Q: The target is a MoaF-like domain-containing protein from an Acidobacteriota bacterium, and the binder is an 87-residue minibinder. How does the starting design sit on it?

Target: MNSVQEAQRMNPLSGKTIRWRFVDDPIGGSYEHSFNEDGSVTWRITEGQYKGATATEKSYAGVKVNDRTWAVSYLGAAGHTLTVVLNLDDGRAVGFASNDKSWYALSGTFEVFN

Starting design: QKPFDVLKEFIMDQFILSFAIQYKKQGLNYKEAMKKLAELLSGLPDIKVIKLEEKDGKVYLYFEFNGKKFVAIMDEKGKLTIEKLDQ

A model of the two together, with the target as the first chain:
């Protein structure tokens, strides 16, 4: 068992769905992520002009920052990386969306669902 | 390039990828999937479809988004890439 697999087993988000809402979202959309128990991640857009888009990415990484904070990250098939740090106590999220040339800093909130 | 452009492009890329995948799962080949994708994009207010072109086993869908030019490229194996044409 490698360290990625061990971290996934301890990941409190595994088997859960989160909804992210980011301050200054230029699209005004709503994004859900389901962190599947097999280590894949399914994202879906639930509001706005891109509503109905969904895909499952082969894997994501979950990394413990401390007892109250987890980082999650995945590479989308189109070559962008989304990395978000989640404070499980207060529901705040910070992170970055990036591509091969630049990045955009994110902040906002999230909710956890079953 | 403004910081918001990266997030807009990320969401646009996710959208295009999602529907290209869905069309292929419906049994469309790569040419049919890209034709359907061009039709879908033509209905969006901030996307302007420029042309669809077949060349050397690939289909190229040229479009503008947020004032910038892009090309979505699908090969015979159904692999999709999206490239920005403006700097």
């Amino acid at each position: 068992m490698n360290s990625v697999q061990e971290a996934q087993r301890m990941n409190p988000l595994s088997g859960k769905t989160i909804r992210w809402r980011f301050v200054d979202d230029p699209i005004g959309g709503s994004y859900e992520h389901s962190f599947n128990e097999d280590g894949s991640v399914t994202w879906r857009i639930t509001e706005g002009q891109y509503k109905g888009a969904t895909a499952t990415e082969k894997s994501y990484a979950g990394v413990k920052v401390n007892d109250r904070t987890w980082a999650v990250s995945y590479l989308g098939a189109a070559g962008h990386t989304l990395t978000v740090v989640l404070n499980l106590d207060d529901g705040r999220a910070v992170g970055f969306a990036s591509n091969d040339k630049s990045w955009y800093a994110l902040s906002g909130t999230f909710e956890v669902f079953n | 390039q403004k910081p918001f452009d990266v997030l807009k492009e990320f969401i646009m890329d996710q959208f295009i990828l999602s529907f290209a995948i869905q069309y292929k799962k419906q049994g469309l080949n790569y040419k049919e999937a890209m034709k359907k994708l061009a039709e879908l994009l033509s209905g969006l207010p901030d996307i302007k479809v420029i042309k669809l072109e077949e060349k050397d086993g690939k289909v190229y869908l040229y479009f503008e988004f947020n004032g910038k030019k892009f090309v979505a490229i699908m090969d015979e194996k159904g692999k999709l890439t999206i490239e920005k044409l403006d700097q």

A: All structures and binding outcomes here come from a prediction model, not from measurement. The binder lays its first helix across the target's strands and loops. The early turns cover target Pro26, Ile27 and Tyr104, the middle meets Trp43, Tyr50 and His80, and the later turns reach Ala53 and Ala77. From a loop, binder Asp46 hydrogen-bonds to target Gln49.

Q: The first step is L7I. Binder Leu7, in that helix, rests against target Pro26 and Tyr104. What happens?

A: Computed binding goes down, and the starting design remains the baseline. The variant has no reliable pose. Isoleucine is just as hydrophobic but branches nearer the backbone, which may suit the helix or this patch less well.

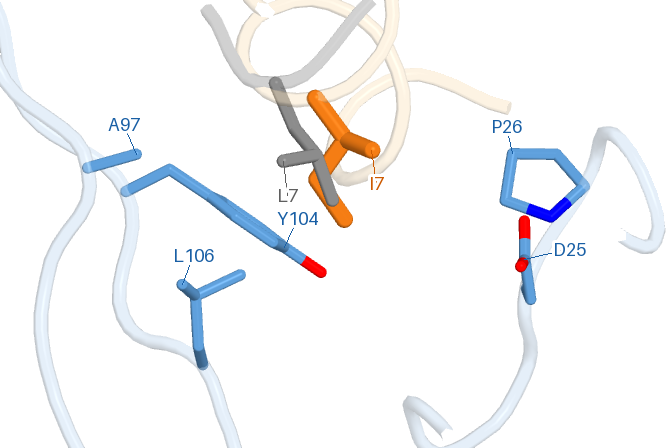
L7I near target Pro26 and Tyr104, with the old side chain in gray, the new one in orange and target residues in blue. Here and below, any dashes link polar atoms that lie close in one sampled model; the text counts only contacts that most of the models share.

Q: What about L17K, S18T and F19Y together? On the helix, Leu17 touches target Ala77, Ser18 meets Ala53 and hydrogen-bonds to the Thr54 backbone, and Phe19 lies on Gly52 and Ala53.

A: The trio is far superior by the score and becomes the baseline. Binder Lys17 lies along target Ala78 and forms a salt bridge with Asp100, Thr18 packs against Trp43, and Tyr19 only grazes Gly52 and Ala53. Binder Phe10 also gains target Ser98 and Asn99, though binder Asp13 now sits near the like-charged Asp100. The charge pair and added packing plausibly help, but no single mutation can be credited.

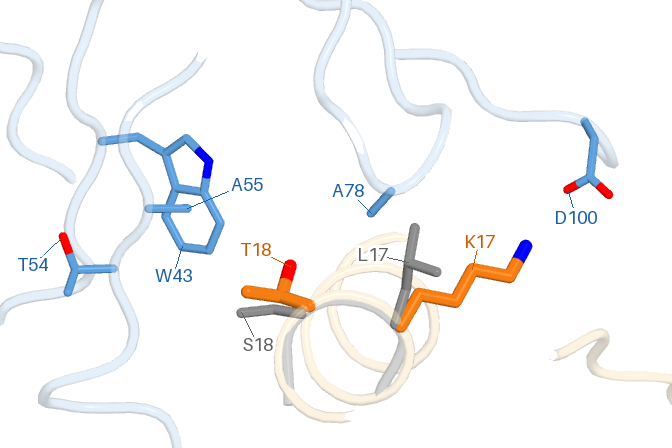
S18T and L17K with target Trp43, Ala78 and Asp100, the old binder laid onto the new pose.

Q: Next is I82M, in the binder's fourth strand, where Ile82 just brushes target Lys101.

A: It is strongly disfavored by the calculation, and no dependable pose emerges. So marginal a contact does not explain this. Isoleucine suits strands and may be supporting the binder's own fold.

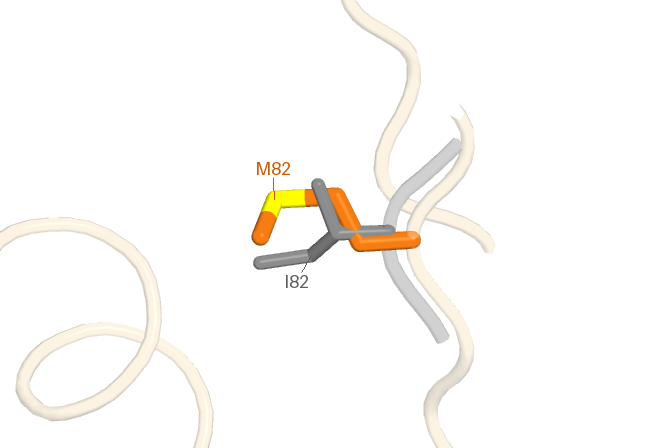
I82M, with the variant laid onto the earlier design's pose and no target residue close enough to draw.

Q: And F15Y? The helix's Phe15 sits against target Tyr50 and Ala53.

A: Computed binding goes up, so Tyr15 joins the baseline. It keeps both contacts, and neighboring binder Gln14 gains a hydrogen bond to target Tyr31. The new hydroxyl has no evident partner, so the benefit may come from a subtle reseating of the helix.

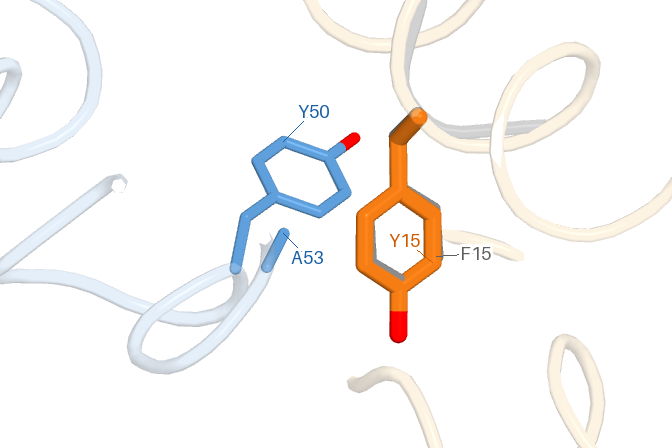
F15Y beside target Tyr50 and Ala53.

Q: Binder Glu83, in the fourth strand, forms a salt bridge with target Lys101. How does E83Y fare?

A: It is far inferior by the score, and the binder cannot be placed with confidence. Tyrosine is bulky and neutral, so losing the charge pair is a likely cause.

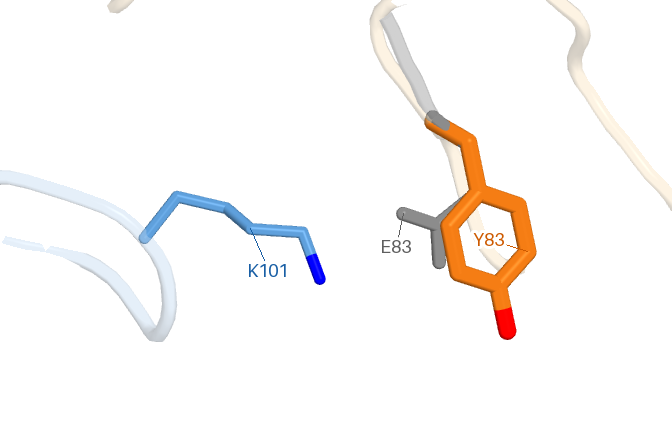
E83Y near target Lys101, with the variant laid onto the earlier design's pose.

Q: What does F10S do? Phe10, mid-helix, contacts target His80, Ala97, Ser98 and Asn99.

A: Computed binding goes down sharply. The pose shifts, leaving Ser10 against target Ala78. Binder Leu7 and Ile11 find new partners, but Phe4 loses target Asp24, Val6 loses Tyr104, and Gln14 loses its bond to Tyr31. The broad ring probably holds the helix in register, which a small polar side chain cannot do.

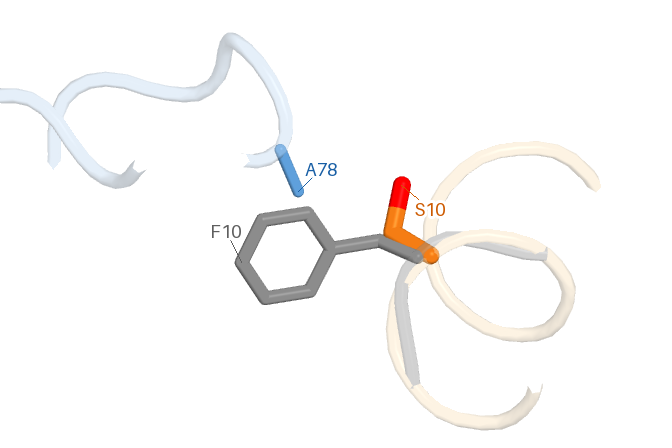
F10S with target Ala78, the old binder laid onto the new pose.

Q: Now take L7M, D13E and Q22A, all in the helix. Leu7 touches target Pro26 and Tyr104, Asp13 hydrogen-bonds to His80, and Gln22 to the Thr54 backbone.

A: The combination is heavily disfavored by the calculation. In a shifted pose, Met7 meets target Ile27 and His80, while Glu13 and Ala22 hold no stable contact. Binder Phe10 picks up target Trp43, Ala77 and Ala78, and the early turns lose contacts with Asp24, Pro26 and Tyr104. Losing two hydrogen bonds may let the helix slide, but this step cannot apportion the blame.

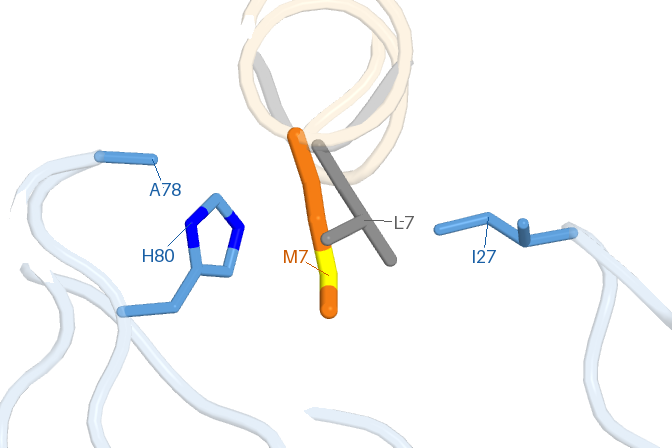
L7M with target Ile27, Ala78 and His80, the old binder laid onto the new pose.

Q: Back at binder Glu83 and its salt bridge with target Lys101, what about E83D?

A: Computed binding is essentially unchanged, and the baseline keeps Glu83. Aspartate still pairs with the lysine. Set beside the tyrosine result, this suggests that charge matters here more than exact length.

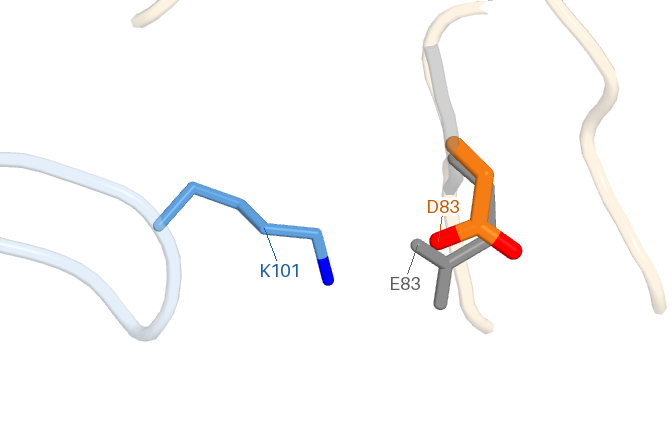
E83D facing target Lys101.

Q: Leu44, in a binder loop, leans on target Tyr50. What comes of L44Y?

A: The variant is inferior by the score, by a wide margin. Tyr44 leaves target Tyr50 and only skims Gln49. Binder Phe4 gains target Asp25, but Lys8 loses Pro26, Ile11 loses Ile27, and Pro45 loses Gln49. The larger ring seems not to fit where leucine did, disturbing both loop and helix.

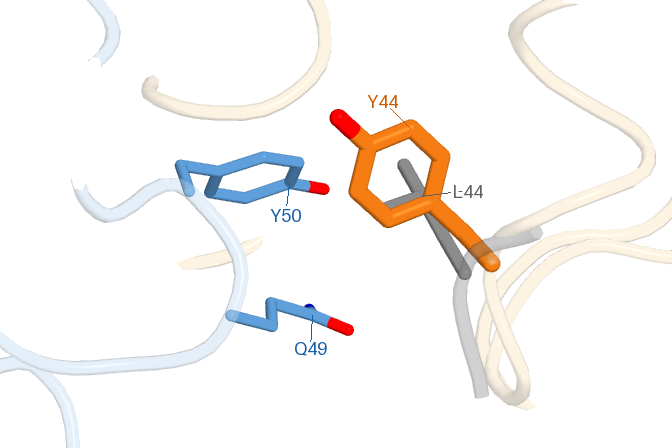
L44Y near target Gln49 and Tyr50.

Q: Consider F4H, Q14Y and Y15N along the helix. Phe4 covers target Asp24 and Pro26. Gln14 packs against Trp43 and His80, with a hydrogen bond to Tyr31 and a backbone-mediated one to His80. Tyr15 rests on Tyr50 and Ala53.

A: Computed binding goes down steeply, with no trustworthy pose. Two packing rings give way to smaller, more polar groups, and a bulky ring enters position 14. Any of these could be responsible.

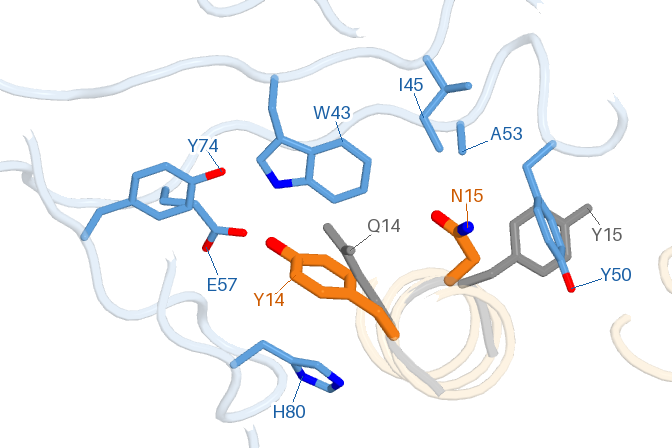
Q14Y and Y15N among target residues including Trp43, Tyr50, Ala53 and His80.

Q: How about L44D, replacing the loop leucine that touches target Tyr50?

A: This is strongly disfavored by the calculation. Asp44 hardly reaches the tyrosine. Binder Pro45 loses target Gln49, Val6 loses Tyr104, and Gln14 loses its bond to Tyr31. With both a larger ring and a short acid faring poorly, the spot appears to prefer a medium-sized hydrophobic side chain.

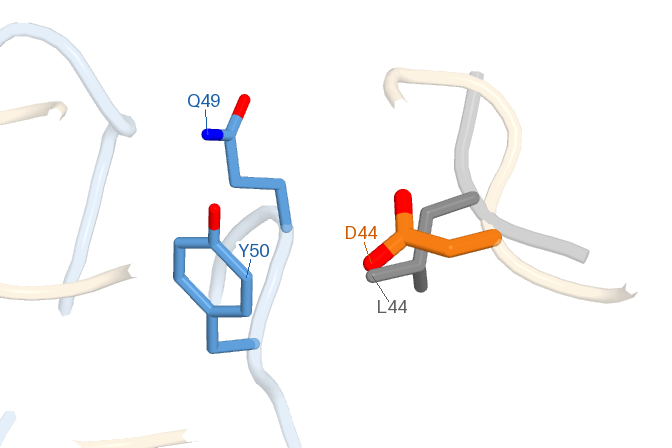
L44D near target Gln49 and Tyr50.

Q: Late in the helix, Ile21 packs against target Ala77 and Ala78. What is the result of I21M?

A: It proves far inferior by the score and yields no convincing pose. Compact isoleucine may cover two small alanines better than a long, flexible methionine, though that is only an inference.

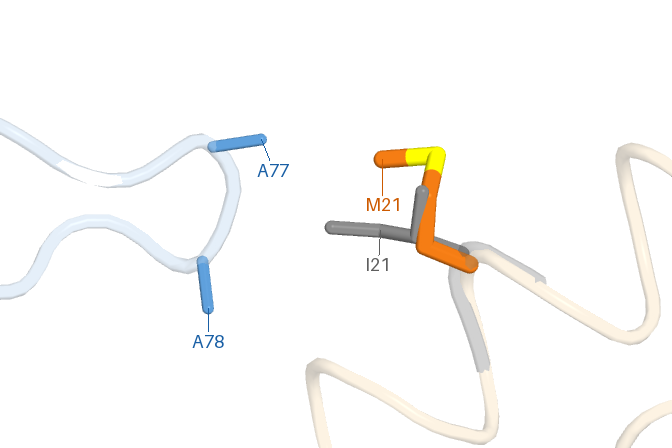
I21M by target Ala77 and Ala78, with the variant laid onto the earlier design's pose.

Q: Binder Asp13 hydrogen-bonds to target His80. What happens with D13T?

A: Computed binding goes down a long way, and the placement becomes uncertain. Threonine can form hydrogen bonds too, but its hydroxyl may not reach the histidine as aspartate's carboxylate does.

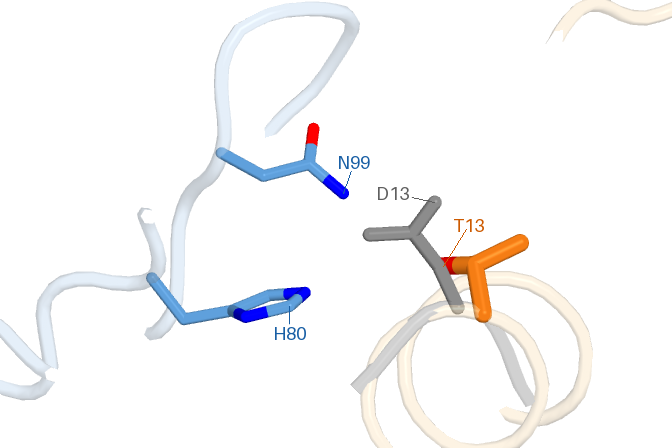
D13T near target His80 and Asn99, with the variant laid onto the earlier design's pose.

Q: And D13E on its own, at that same partner of target His80?

A: It is also heavily disfavored by the calculation. Glu13 makes no lasting target contact, and binder Glu83 loses its salt bridge to target Lys101. The charge is unchanged, so aspartate's length and geometry appear to matter. This mutation alone could account for the poor result of the earlier trio containing it, leaving L7M and Q22A unresolved.

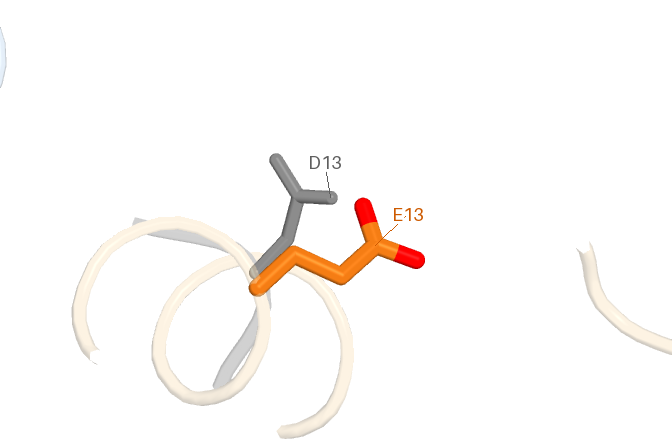
D13E, with the old binder laid onto the new pose and no target residue close enough to draw.

Q: What of Q14L? Binder Gln14 packs against target Trp43 and His80 and has its hydrogen bonds to Tyr31 and His80.

A: The variant is superior by the score and becomes the baseline. Leu14 keeps the packing on both rings without either hydrogen bond, and binder Asp46 loses some packing against target Gln49. A nonpolar side chain probably suits this aromatic patch better than an amide, which must shed water to enter it. The Tyr31 bond appears dispensable.

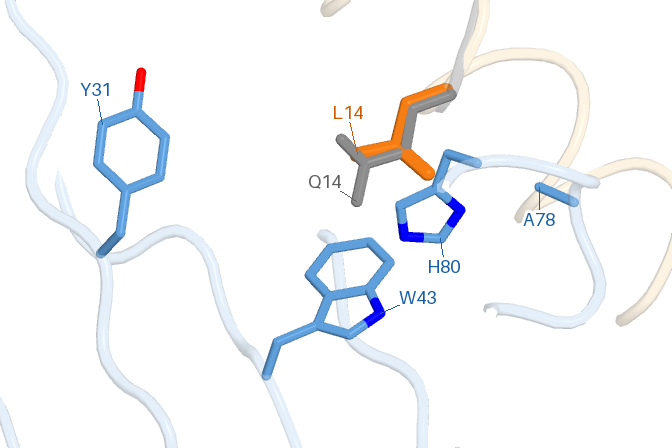
Q14L among target Tyr31, Trp43, Ala78 and His80.

Q: Then F10K, replacing the binder ring that sits against target His80, Ala97, Ser98 and Asn99?

A: Computed binding goes down substantially. The pose moves and Lys10 lands on target Ala78, as serine did. The early turns make some new contacts, but binder Phe4 loses target Asp24, Val6 loses Tyr104, and Lys8 loses Pro26. Length evidently cannot stand in for a broad hydrophobic face.

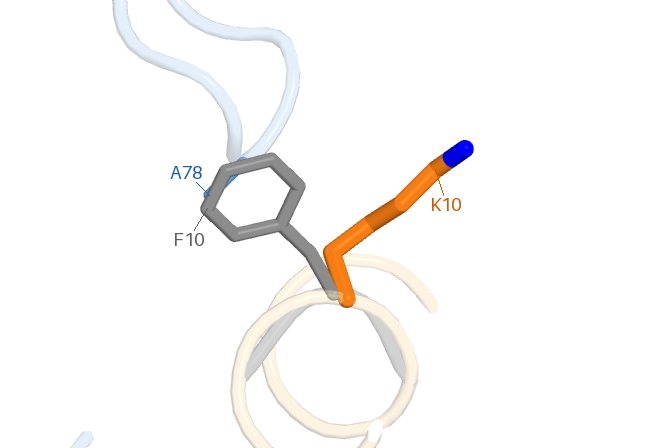
F10K with target Ala78, the old binder laid onto the new pose.

Q: Which design comes out best overall?

A: The one carrying Q14L, F15Y, L17K, S18T and F19Y. It is far superior to the start by the score, and its interface is predicted with confidence.

Final design: QKPFDVLKEFIMDLYIKTYAIQYKKQGLNYKEAMKKLAELLSGLPDIKVIKLEEKDGKVYLYFEFNGKKFVAIMDEKGKLTIEKLDQ

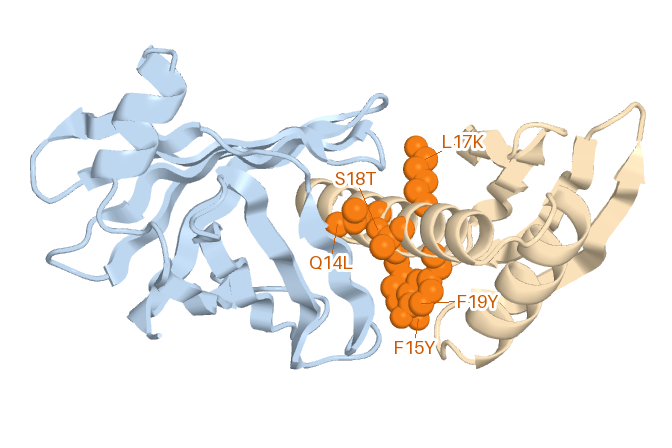
The whole final complex, with the target in pale blue, the binder in pale orange and the side chains that differ from the start as orange spheres.

Q: So what does this target want from a binder?

A: The predictions favor a helix with a closely fitted, mostly hydrophobic face. That means binder Leu7 on target Pro26 and Tyr104, the Phe10 ring against His80 and Ala97 to Asn99, Leu14 on Trp43 and His80, Tyr15 on Tyr50 and Ala53, and Ile21 on Ala77 and Ala78. From the loop, binder Leu44 adds packing on target Tyr50.

Around that face, they favor an acid of either length at binder position 83, opposite target Lys101. Binder Lys17, paired with target Asp100, is favored as part of a group with Thr18 and Tyr19. Aspartate is preferred at binder position 13, although in the final design it lies near target Asp100 and its His80 bond is no longer evident.

The calculations argue against serine or lysine at binder position 10, a ring or an acid at 44, and losing the charge at 83. They also warn against assuming that similar residues are interchangeable, since L7I, D13E, I21M and I82M all lower predicted binding.